# Interface mutations in a minibinder against a GNAT acetyltransferase domain protein

The target was an acetyltransferase (GNAT) domain-containing protein from Pseudomonadota. Its site comprised several helices, the strands lying between them and the adjoining loops.

Target sequence: MNVRNNGFVPAAVLLRPAEVVDVDGMVQCVQMAYQHFVARIGQPPAPMLDDYARLIHERMVFVAMAASTVAGVLVLRETDEGFLLDNVAVHPTYQRQGIGKMLLDHAEQCALAAGHDSIFLYTNELMVENRYLYARIGYREYDRRTEQGLSRIYMRKHLVAV

Starting minibinder, 84 residues: LSLSRLLRVSDELFDEIAQEQVDNVAEYLADLDPEIGEKYKEFFEEQIEKYPGDMGGFLEMMEETLAEELGIDFVDAQGDYEPT

Computed backbone of the complex, before any changes:
């Protein structure tokens, strides 16, 4: 057992493409992961409002399963600006167990497999702890935009295939 | 040189988020050892007023303290996922 193993995921956690049967669990996971940002931002962040049944068919969507529970959600999308980390969420009950790192690593592998040499994201400027974390793992801010009344920070990580 | 040093916020936002980060880390440490959780919660709370508006410096201080004194990776202690 590796209590301090960065990136280690317990053997009981399975990462796989999302299926329609997972939709209710995905919604619960995202709601729980984002709920404390609602007061800070003054409205629900966009992932809390998404139609996950539709996203499974339109985007690259994955779940991290702890037995029959959705412990994590990953949504990826190719865009005309690059390969987007559209959403990453870990259920609070399962946080601090390496699942977030597993999802972020998978996102980078998907970007490389799709022929991209970088991956990008945007986040609300008020989610400052996310900006620190993403900077810590190699993302760099490259733009700031006001979109639909929301102030967003755009960050990009350049990837190196081994 | 550290990109974390460029992360500054208003004092109001800083106090809110710094306390949230302390609570998250203290919860993690308490699961390992309740006395460690209590000790470092008090220590990190005392540091908040020393970093007014300096979110990057505060988080960097927490990361280095955990690594050097406890051998703990900050990402593991912080909750390790990020809503986009």
């Amino acid at each position: 057992m590796n209590v301090r193993n960065n990136g280690f995921v317990p053997a009981a956690v399975l990462l796989r493409p999302a299926e329609v049967v997972d939709v209710d669990g995905m919604v619960q996971c995202v709601q729980m992961a984002y709920q404390h940002f609602v007061a800070r931002i003054g409205q629900p962040p966009a992932p809390m409002l998404d139609d996950y049944a539709r996203l499974i068919h339109e985007r690259m969507v994955f779940v991290a399963m702890a037995a029959s529970t959705v412990a994590g959600v990953l949504v990826l999308r190719e865009t005309d600006e690059g390969f987007l980390l559209d959403n990453v969420a870990v259920h609070p009950t399962y946080q601090r167990q390496g699942i977030g790192k597993m999802l972020l690593d998978h996102a980078e592998q998907c970007a490389l497999a799709a022929g991209h040499d970088s991956i990008f994201l945007y986040t609300n400027e008020l989610m400052v702890e996310n900006r620190y974390l993403y900077a810590r793992i190699g993302y760099r801010e490259y733009d700031r935009r006001t979109e639909q009344g929301l102030s967003r920070i755009y960050m990009r990580k350049h990837l190196v295939a081994v | 040189l550290s990109l974390s040093r460029l992360l500054r916020v208003s004092d109001e936002l800083f106090d809110e988020i710094a306390q949230e980060q302390v609570d998250n880390v203290a919860e993690y440490l308490a699961d390992l050892d309740p006395e460690i959780g209590e000790k470092y919660k008090e220590f990190f709370e005392e540091q908040i007023e020393k970093y007014p508006g300096d979110m990057g410096g505060f988080l960097e201080m927490m990361e280095e303290t955990l690594a050097e004194e406890l051998g703990i990776d900050f990402v593991d202690a912080q909750g390790d996922y990020e809503p986009t």

All structures and effects described here were computed, and none was confirmed by experiment. Each mutant was made from, and compared with, the best design up to that point, called the parent. Target residues are labelled as such, and all others belong to the binder.

## Helix 4 and the C-terminal tail

The first mutant carried aspartate in place of Glu63 and methionine in place of Glu82, and predicted affinity increased greatly. In helix 4, Asp63 kept the hydrogen bond to target Tyr132 and the salt bridge to target Arg136, and now also lay against the tyrosine. In the tail, Met82 kept a backbone hydrogen bond to target Tyr134 but gave up contact with target Asn130. A closer fit of the shorter acid, or removal of a charge from partly nonpolar surroundings, may have helped. Both mutations were carried forward.

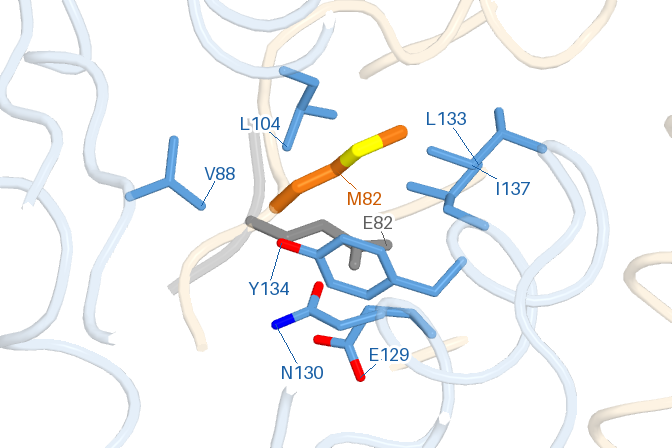
Methionine in place of Glu82, with the old side chain gray, the new one orange and target residues, including Leu104, Asn130 and Tyr134, blue. Here and below, any dashes link polar atoms that lie close in one sampled model; a bond that most other predictions lack is treated as absent in the text.

With proline in place of Met82 and leucine in place of Pro83, predicted affinity decreased, and the parent was kept. Pro82 met target Ala33, Tyr34 and Phe37, and its backbone bonded to target Asn130 instead of Tyr134. Leu83 reached target strand residues including Leu85 and Leu121, whereas Pro83 had made only glancing contacts. The added contacts did not explain the decrease, though they suggested that the tail had shifted.

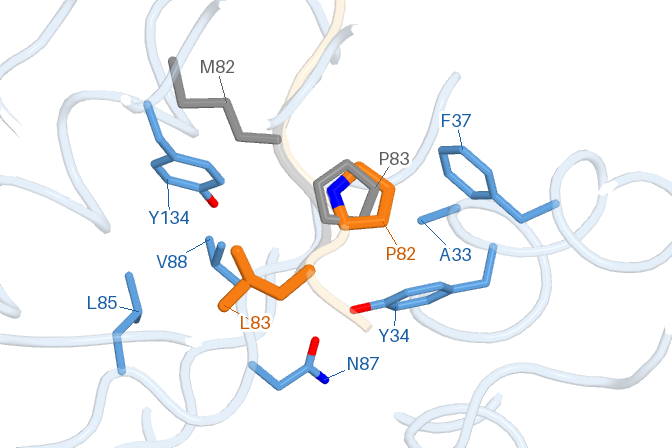
Proline in place of Met82 and leucine in place of Pro83, near target Tyr34, Phe37, Leu85 and Tyr134.

## Contacts around target Tyr132

Methionine in place of Glu27, together with lysine in place of Phe74, decreased predicted affinity sharply. In helix 2, Met27 could not maintain the salt bridge to target Arg96. In helix 5, Phe74 had rested against target Tyr132 and Leu133, whereas lysine found no lasting partner, as might be expected of a charged group facing a nonpolar patch. Either loss could have been responsible, and neither mutation was kept.

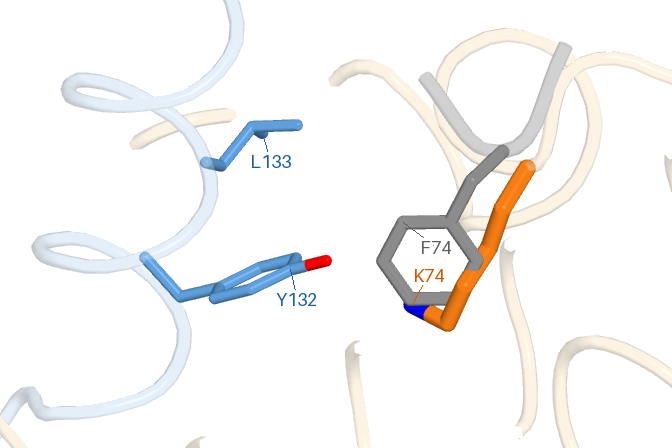
Lysine in place of Phe74, beside target Tyr132 and Leu133.

Phenylalanine in place of Leu3 and leucine in place of Val75 left predicted affinity essentially unchanged. Residue 3, in helix 1, still contacted target Tyr132 and Ala135, and residue 75, in helix 5, still contacted target Arg136 and Ile137. Both positions appeared to accept a larger hydrophobic side chain without gaining partners. The parent was retained.

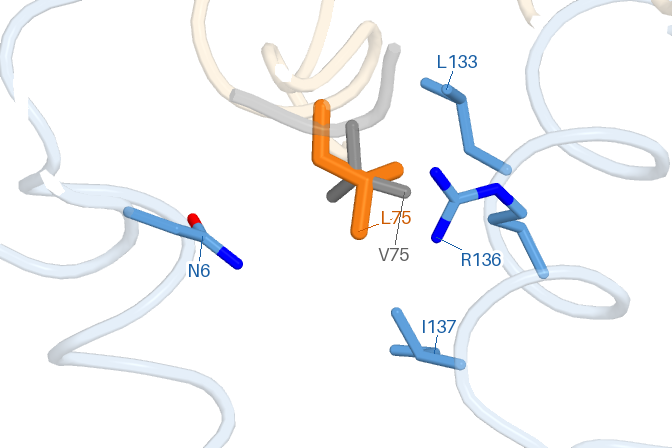
Leucine in place of Val75, with target Asn6, Leu133, Arg136 and Ile137.

For methionine in place of Gly56 and asparagine in place of Glu60, both in helix 4, the decrease in predicted affinity was large. Met56 pressed against target Tyr132, which glycine had only grazed, and Asn60 lost the glutamate's faint contact with that ring. Elsewhere, Leu7 parted from target Arg131 and Tyr132, and Val9 from target Val128. The local gain may have come at the cost of displacing the binder's N-terminal region, and the mutant was set aside.

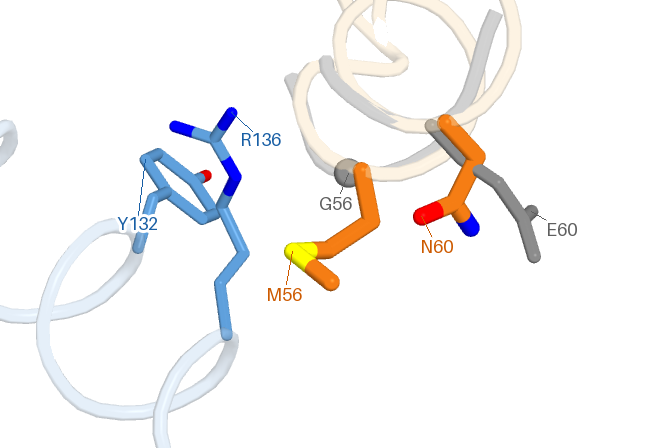
Methionine in place of Gly56 and asparagine in place of Glu60, near target Tyr132 and Arg136, with the old binder laid onto the new pose.

## The tail and its supporting helices

Aspartate in place of Ile17 and isoleucine in place of Thr84 produced a steep decrease in predicted affinity. In the parent, Ile17 of helix 2 lay against target Arg40 and Glu129, and the terminal Thr84 hydrogen-bonded to the backbone of target Asp86. The mutant could not be placed reliably and was dropped. Loss of either the nonpolar surface at 17 or the hydroxyl at 84 was a plausible cause.

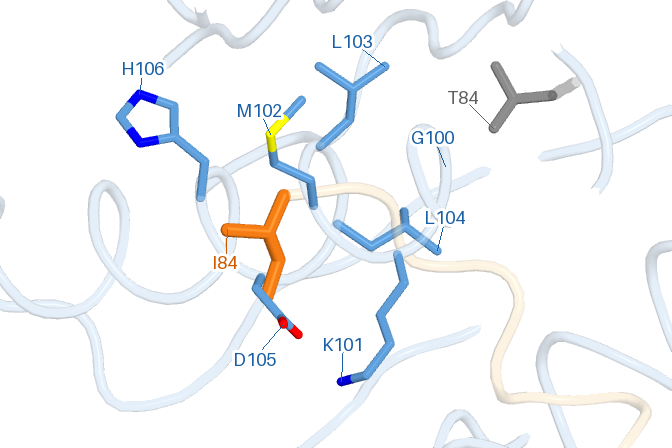
Isoleucine in place of Thr84, with the mutant laid onto the parent's pose, near target Gly100 through His106.

Predicted affinity decreased with glutamate in place of Asp80 and proline in place of Tyr81, at the end of helix 5. Residue 80 stayed against target Gln95. Tyr81 had only brushed target Leu133, while Pro81 met target Tyr134 and formed a backbone hydrogen bond to it. Thr84 gained contact with target Tyr34, but Ile17 lost target Glu129. The contacts gave no clear cause, and the parent stood.

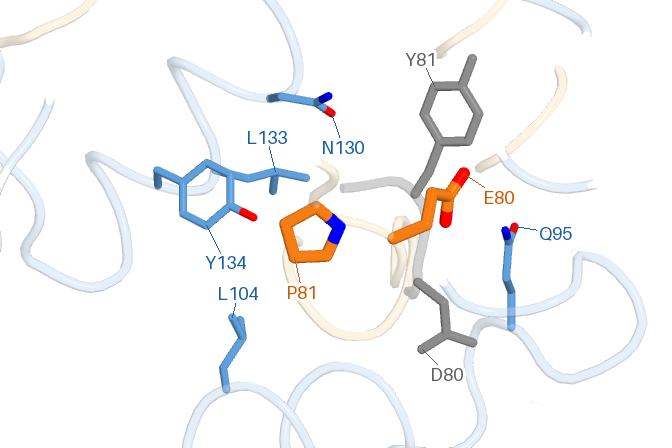
Glutamate in place of Asp80 and proline in place of Tyr81, near target Gln95, Leu133 and Tyr134, with the old binder laid onto the new pose.

A mutant combining lysine in place of Glu60, glutamine in place of Asp63 and valine in place of Gly79 showed a large decrease in predicted affinity. Gln63 hydrogen-bonded to target Tyr132 and Arg136 but, being neutral, formed no salt bridge. That arginine also lost its salt bridge with Asp73 and its contact with Val75. Lys60 and Val79, like their predecessors, made only marginal contacts. Reduced negative charge near the arginine was a likely contributor, and the mutations were discarded.

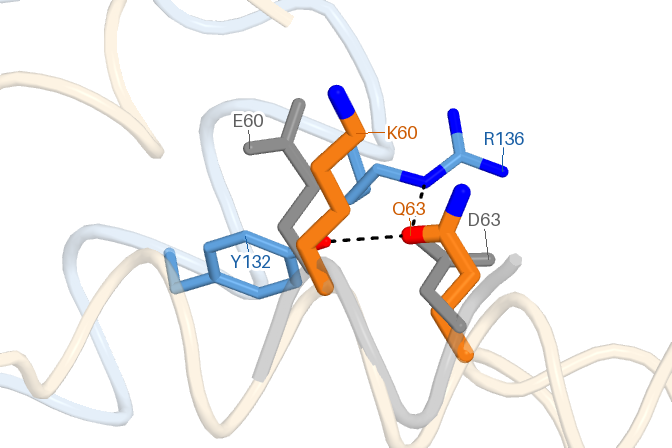
Glutamine in place of Asp63 and lysine in place of Glu60, with target Tyr132 and Arg136.

A mutant combining glutamine in place of Gly56, glutamate in place of Gly79 and isoleucine in place of Pro83 showed an increase in predicted affinity. Each of the old residues had merely skimmed the target. Gln56 now lay against target Tyr132, and Glu79 against the oppositely charged target Lys101. Ile83 settled among target Tyr34, Phe37 and Met127, with backbone hydrogen bonds to target Asn130 and Tyr134. Unlike proline, isoleucine offers a backbone NH as well as a branched nonpolar side chain, which may have suited this pocket.

Elsewhere, Asp31 gained a salt bridge to target Arg96, Glu60 a contact with target Tyr132, and Asp80 a backbone hydrogen bond to target Gln95. The gain could not be assigned to any one mutation, and this mutant became the parent.

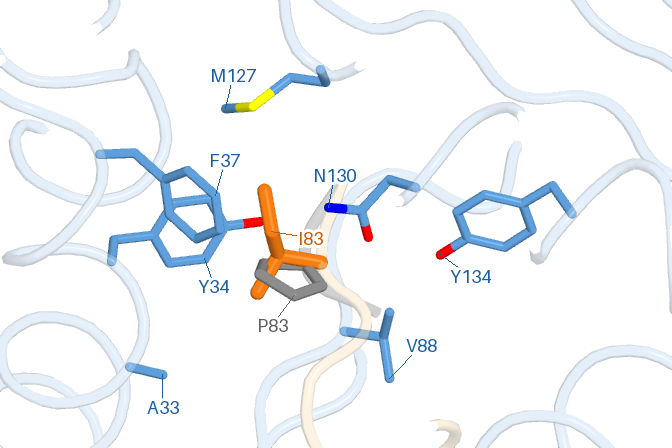
Isoleucine in place of Pro83, among target Tyr34, Phe37, Met127, Asn130 and Tyr134.

## The target's Val128 helix and Arg96 loop

Aspartate in place of Arg8, arginine in place of Met55 and methionine in place of Leu59 decreased predicted affinity greatly. Residue 8 had no stable partner before or after. In helix 4, Arg55 lost the methionine's contact with target Val128, and Met59 scarcely reached target Tyr132, whereas leucine had fitted against both that ring and target Glu129. Gln56 also left the tyrosine. The nonpolar face of helix 4 seemed to have loosened, and the parent was kept.

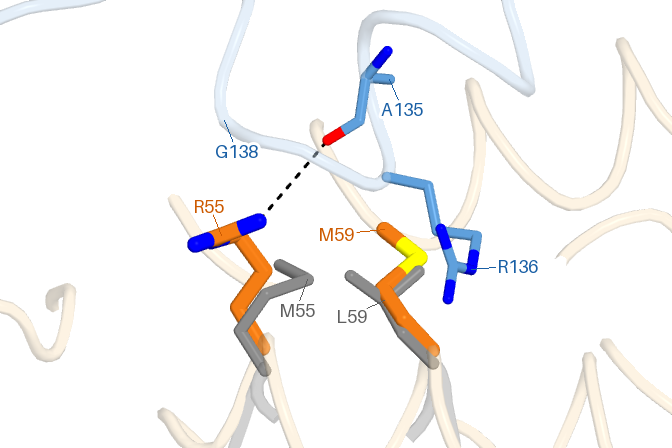
Arginine in place of Met55 and methionine in place of Leu59, near target Ala135, Arg136 and Gly138, with the old binder laid onto the new pose.

With glycine in place of Glu79, phenylalanine in place of Tyr81 and proline in place of Met82, predicted affinity decreased sharply. Gly79 lost contact with target Lys101. Residue 81 left target Gln95 and Arg96 for target Leu104, Leu133 and Tyr134, the patch that Met82 occupied in the parent, and Pro82 was left with only faint contacts. The salt bridge from Asp31 to target Arg96 also disappeared. Filling the patch from another position evidently did not compensate, and the mutant was not retained.

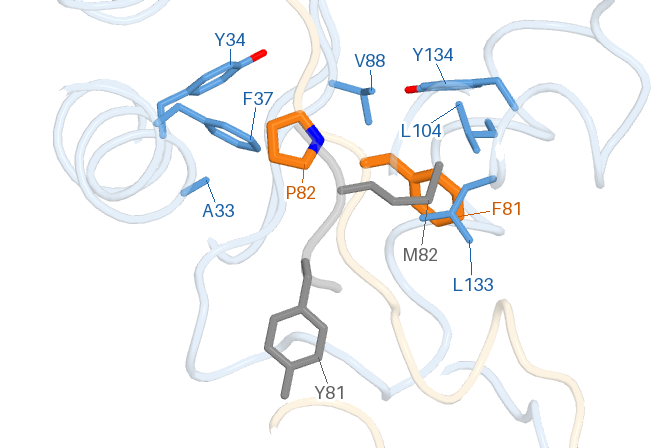
Phenylalanine in place of Tyr81 and proline in place of Met82, near target Tyr34, Leu104, Leu133 and Tyr134, with the old binder laid onto the new pose.

Lysine in place of Glu20 and isoleucine in place of Met82 brought a decrease in predicted affinity. Glu20, in helix 2, had sat near the like-charged target Glu129, but had also formed a salt bridge to target Arg40 and a hydrogen bond to target His36. Lysine made neither bond. Ile82 held target Leu104 and Leu133 but no longer reached target Tyr134. These losses apparently outweighed any relief of repulsion, and the parent remained.

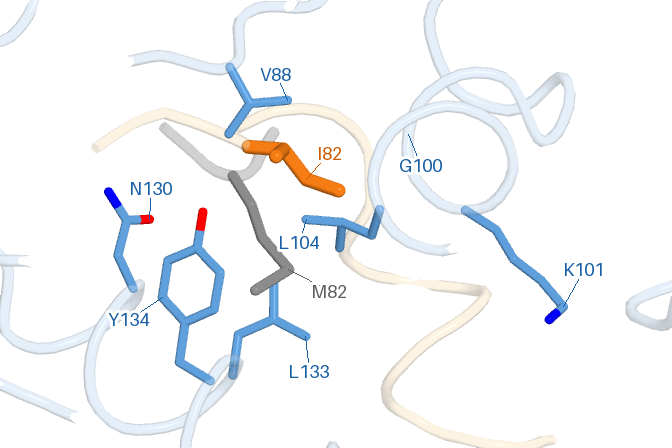
Isoleucine in place of Met82, with target residues including Leu104, Leu133 and Tyr134.

When methionine in place of Arg8 was combined with alanine in place of Leu59 and isoleucine in place of Asp63, predicted affinity decreased greatly. Residue 8 again made no stable contact. The small Ala59 kept target Tyr132 but lost target Glu129. Ile63 still touched target Arg136, but without the salt bridge or the hydrogen bond to target Tyr132. As with glutamine, the result was consistent with a preference for an acid at 63, and the mutant was dropped.

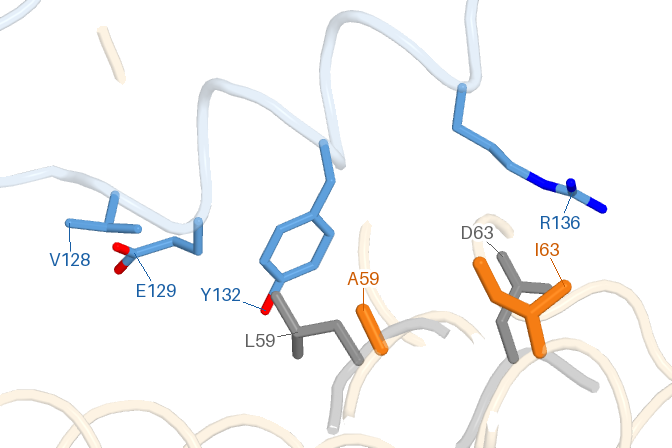
Alanine in place of Leu59 and isoleucine in place of Asp63, with target Val128, Glu129, Tyr132 and Arg136.

Valine in place of Met55 and aspartate in place of Tyr81 led to a large decrease in predicted affinity. Met55 had contacted target Val128, and Tyr81 had lain along target Gln95 and Arg96. The shorter side chains may have failed to cover these surfaces, but the modelled complex was too uncertain to show this. Neither mutation was carried forward.

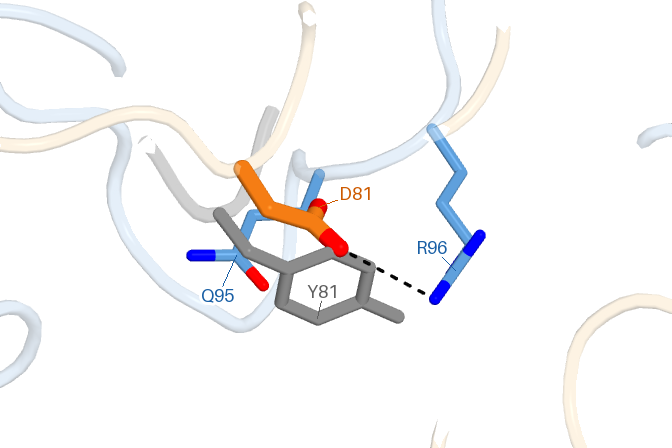
Aspartate in place of Tyr81, beside target Gln95 and Arg96.

## Helix 2 and the end of helix 5

For glutamate in place of Ile17, aspartate in place of Glu79 and leucine in place of Ile83, predicted affinity decreased steeply. In the parent, Ile17 lay against target Arg40, Val128 and Glu129, Glu79 against target Lys101, and Ile83 in the pocket at target Tyr34. No dependable binding arrangement emerged, and the parent was kept. The earlier mutant with an acid at 17 had behaved likewise, suggesting that negative charge there was poorly tolerated beside target Glu129.

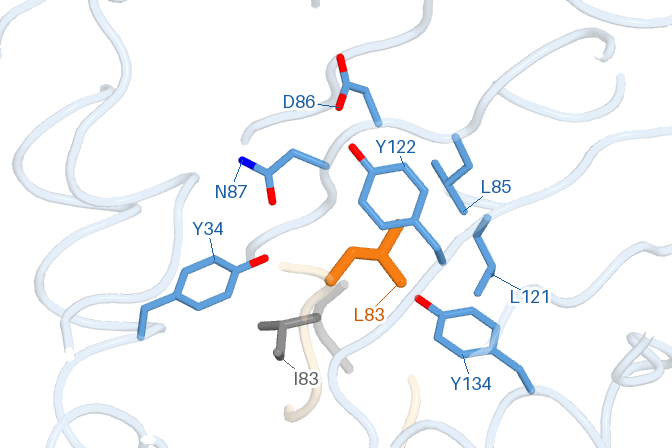
Leucine in place of Ile83, with target residues including Tyr34, Leu85, Leu121 and Tyr134.

Threonine in place of Ile17 and tyrosine in place of Asp80 decreased predicted affinity by a wide margin. Thr17 retained none of the isoleucine's stable contacts. Asp80 had hydrogen-bonded to the target backbone from Arg96 through Gly100, where a loop enters a helix and exposed NH groups would be expected to suit a small anion. Tyr80 instead met target His36 and Phe37, and the binder sat differently on the target. Losing either anchor could have caused the shift, and the mutant was discarded.

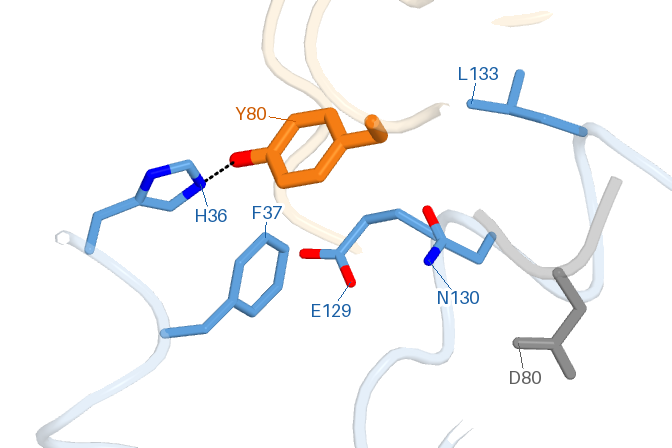
Tyrosine in place of Asp80, near target His36 and Phe37, with the old binder laid onto the new pose.

With phenylalanine in place of Leu13, serine in place of Asp31 and glutamine in place of Met55, predicted affinity decreased. Phe13 kept contact with target Arg40 and added target Leu126, while Gln55 still touched target Val128. Ser31, however, lost the salt bridge to target Arg96, and Glu27 no longer lay against that arginine. A new hydrogen bond to it from Tyr81 may have been too little to compensate. The parent was retained.

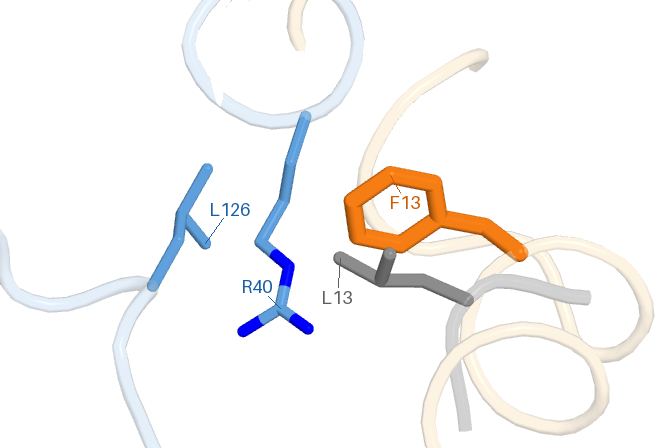
Phenylalanine in place of Leu13, with target Arg40 and Leu126.

## The interface as a whole

The best design carried glutamine in place of Gly56, aspartate in place of Glu63, glutamate in place of Gly79, methionine in place of Glu82 and isoleucine in place of Pro83. Its predicted affinity was greatly increased over the start, and its interface was modelled with confidence.

Final sequence: LSLSRLLRVSDELFDEIAQEQVDNVAEYLADLDPEIGEKYKEFFEEQIEKYPGDMQGFLEMMDETLAEELGIDFVDAQEDYMIT

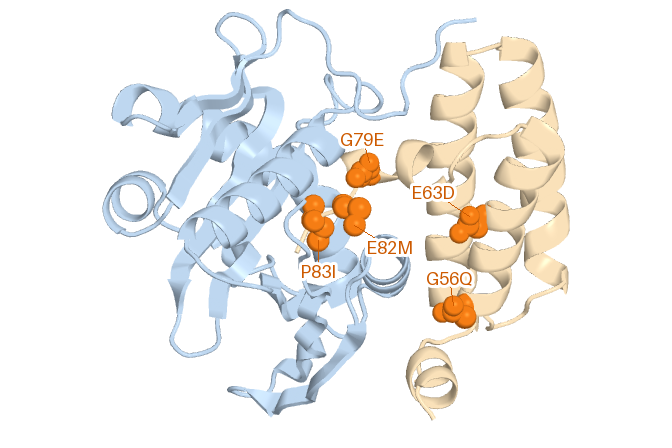
The final complex, with the target pale blue, the binder pale orange and side chains that differ from the start as orange spheres.

Because mutations were always made together, preferences at single positions remained inferences. In the C-terminal segment, the predictions favored aspartate at 80 against the target backbone from Arg96 to Gly100, flanked by glutamate at 79 and tyrosine at 81. They also favored methionine at 82 against target Leu104, Leu133 and Tyr134, isoleucine at 83 against target Tyr34, Phe37 and Met127, and a hydrogen-bonding threonine at 84.

Along the target helix from Val128 to Ile137, the predictions favored hydrophobic side chains at binder positions 17, 55, 59, 74 and 75, with glutamine at 56 and acids at 63 and 73 facing target Arg136. Further acids paired position 20 with target Arg40, and positions 27 and 31 with target Arg96.

The changes to avoid, according to the predictions, were removing those acids, putting charged or polar residues at the hydrophobic positions, and introducing proline at 81 or 82. New contacts generally brought no predicted benefit when established ones were lost along the way.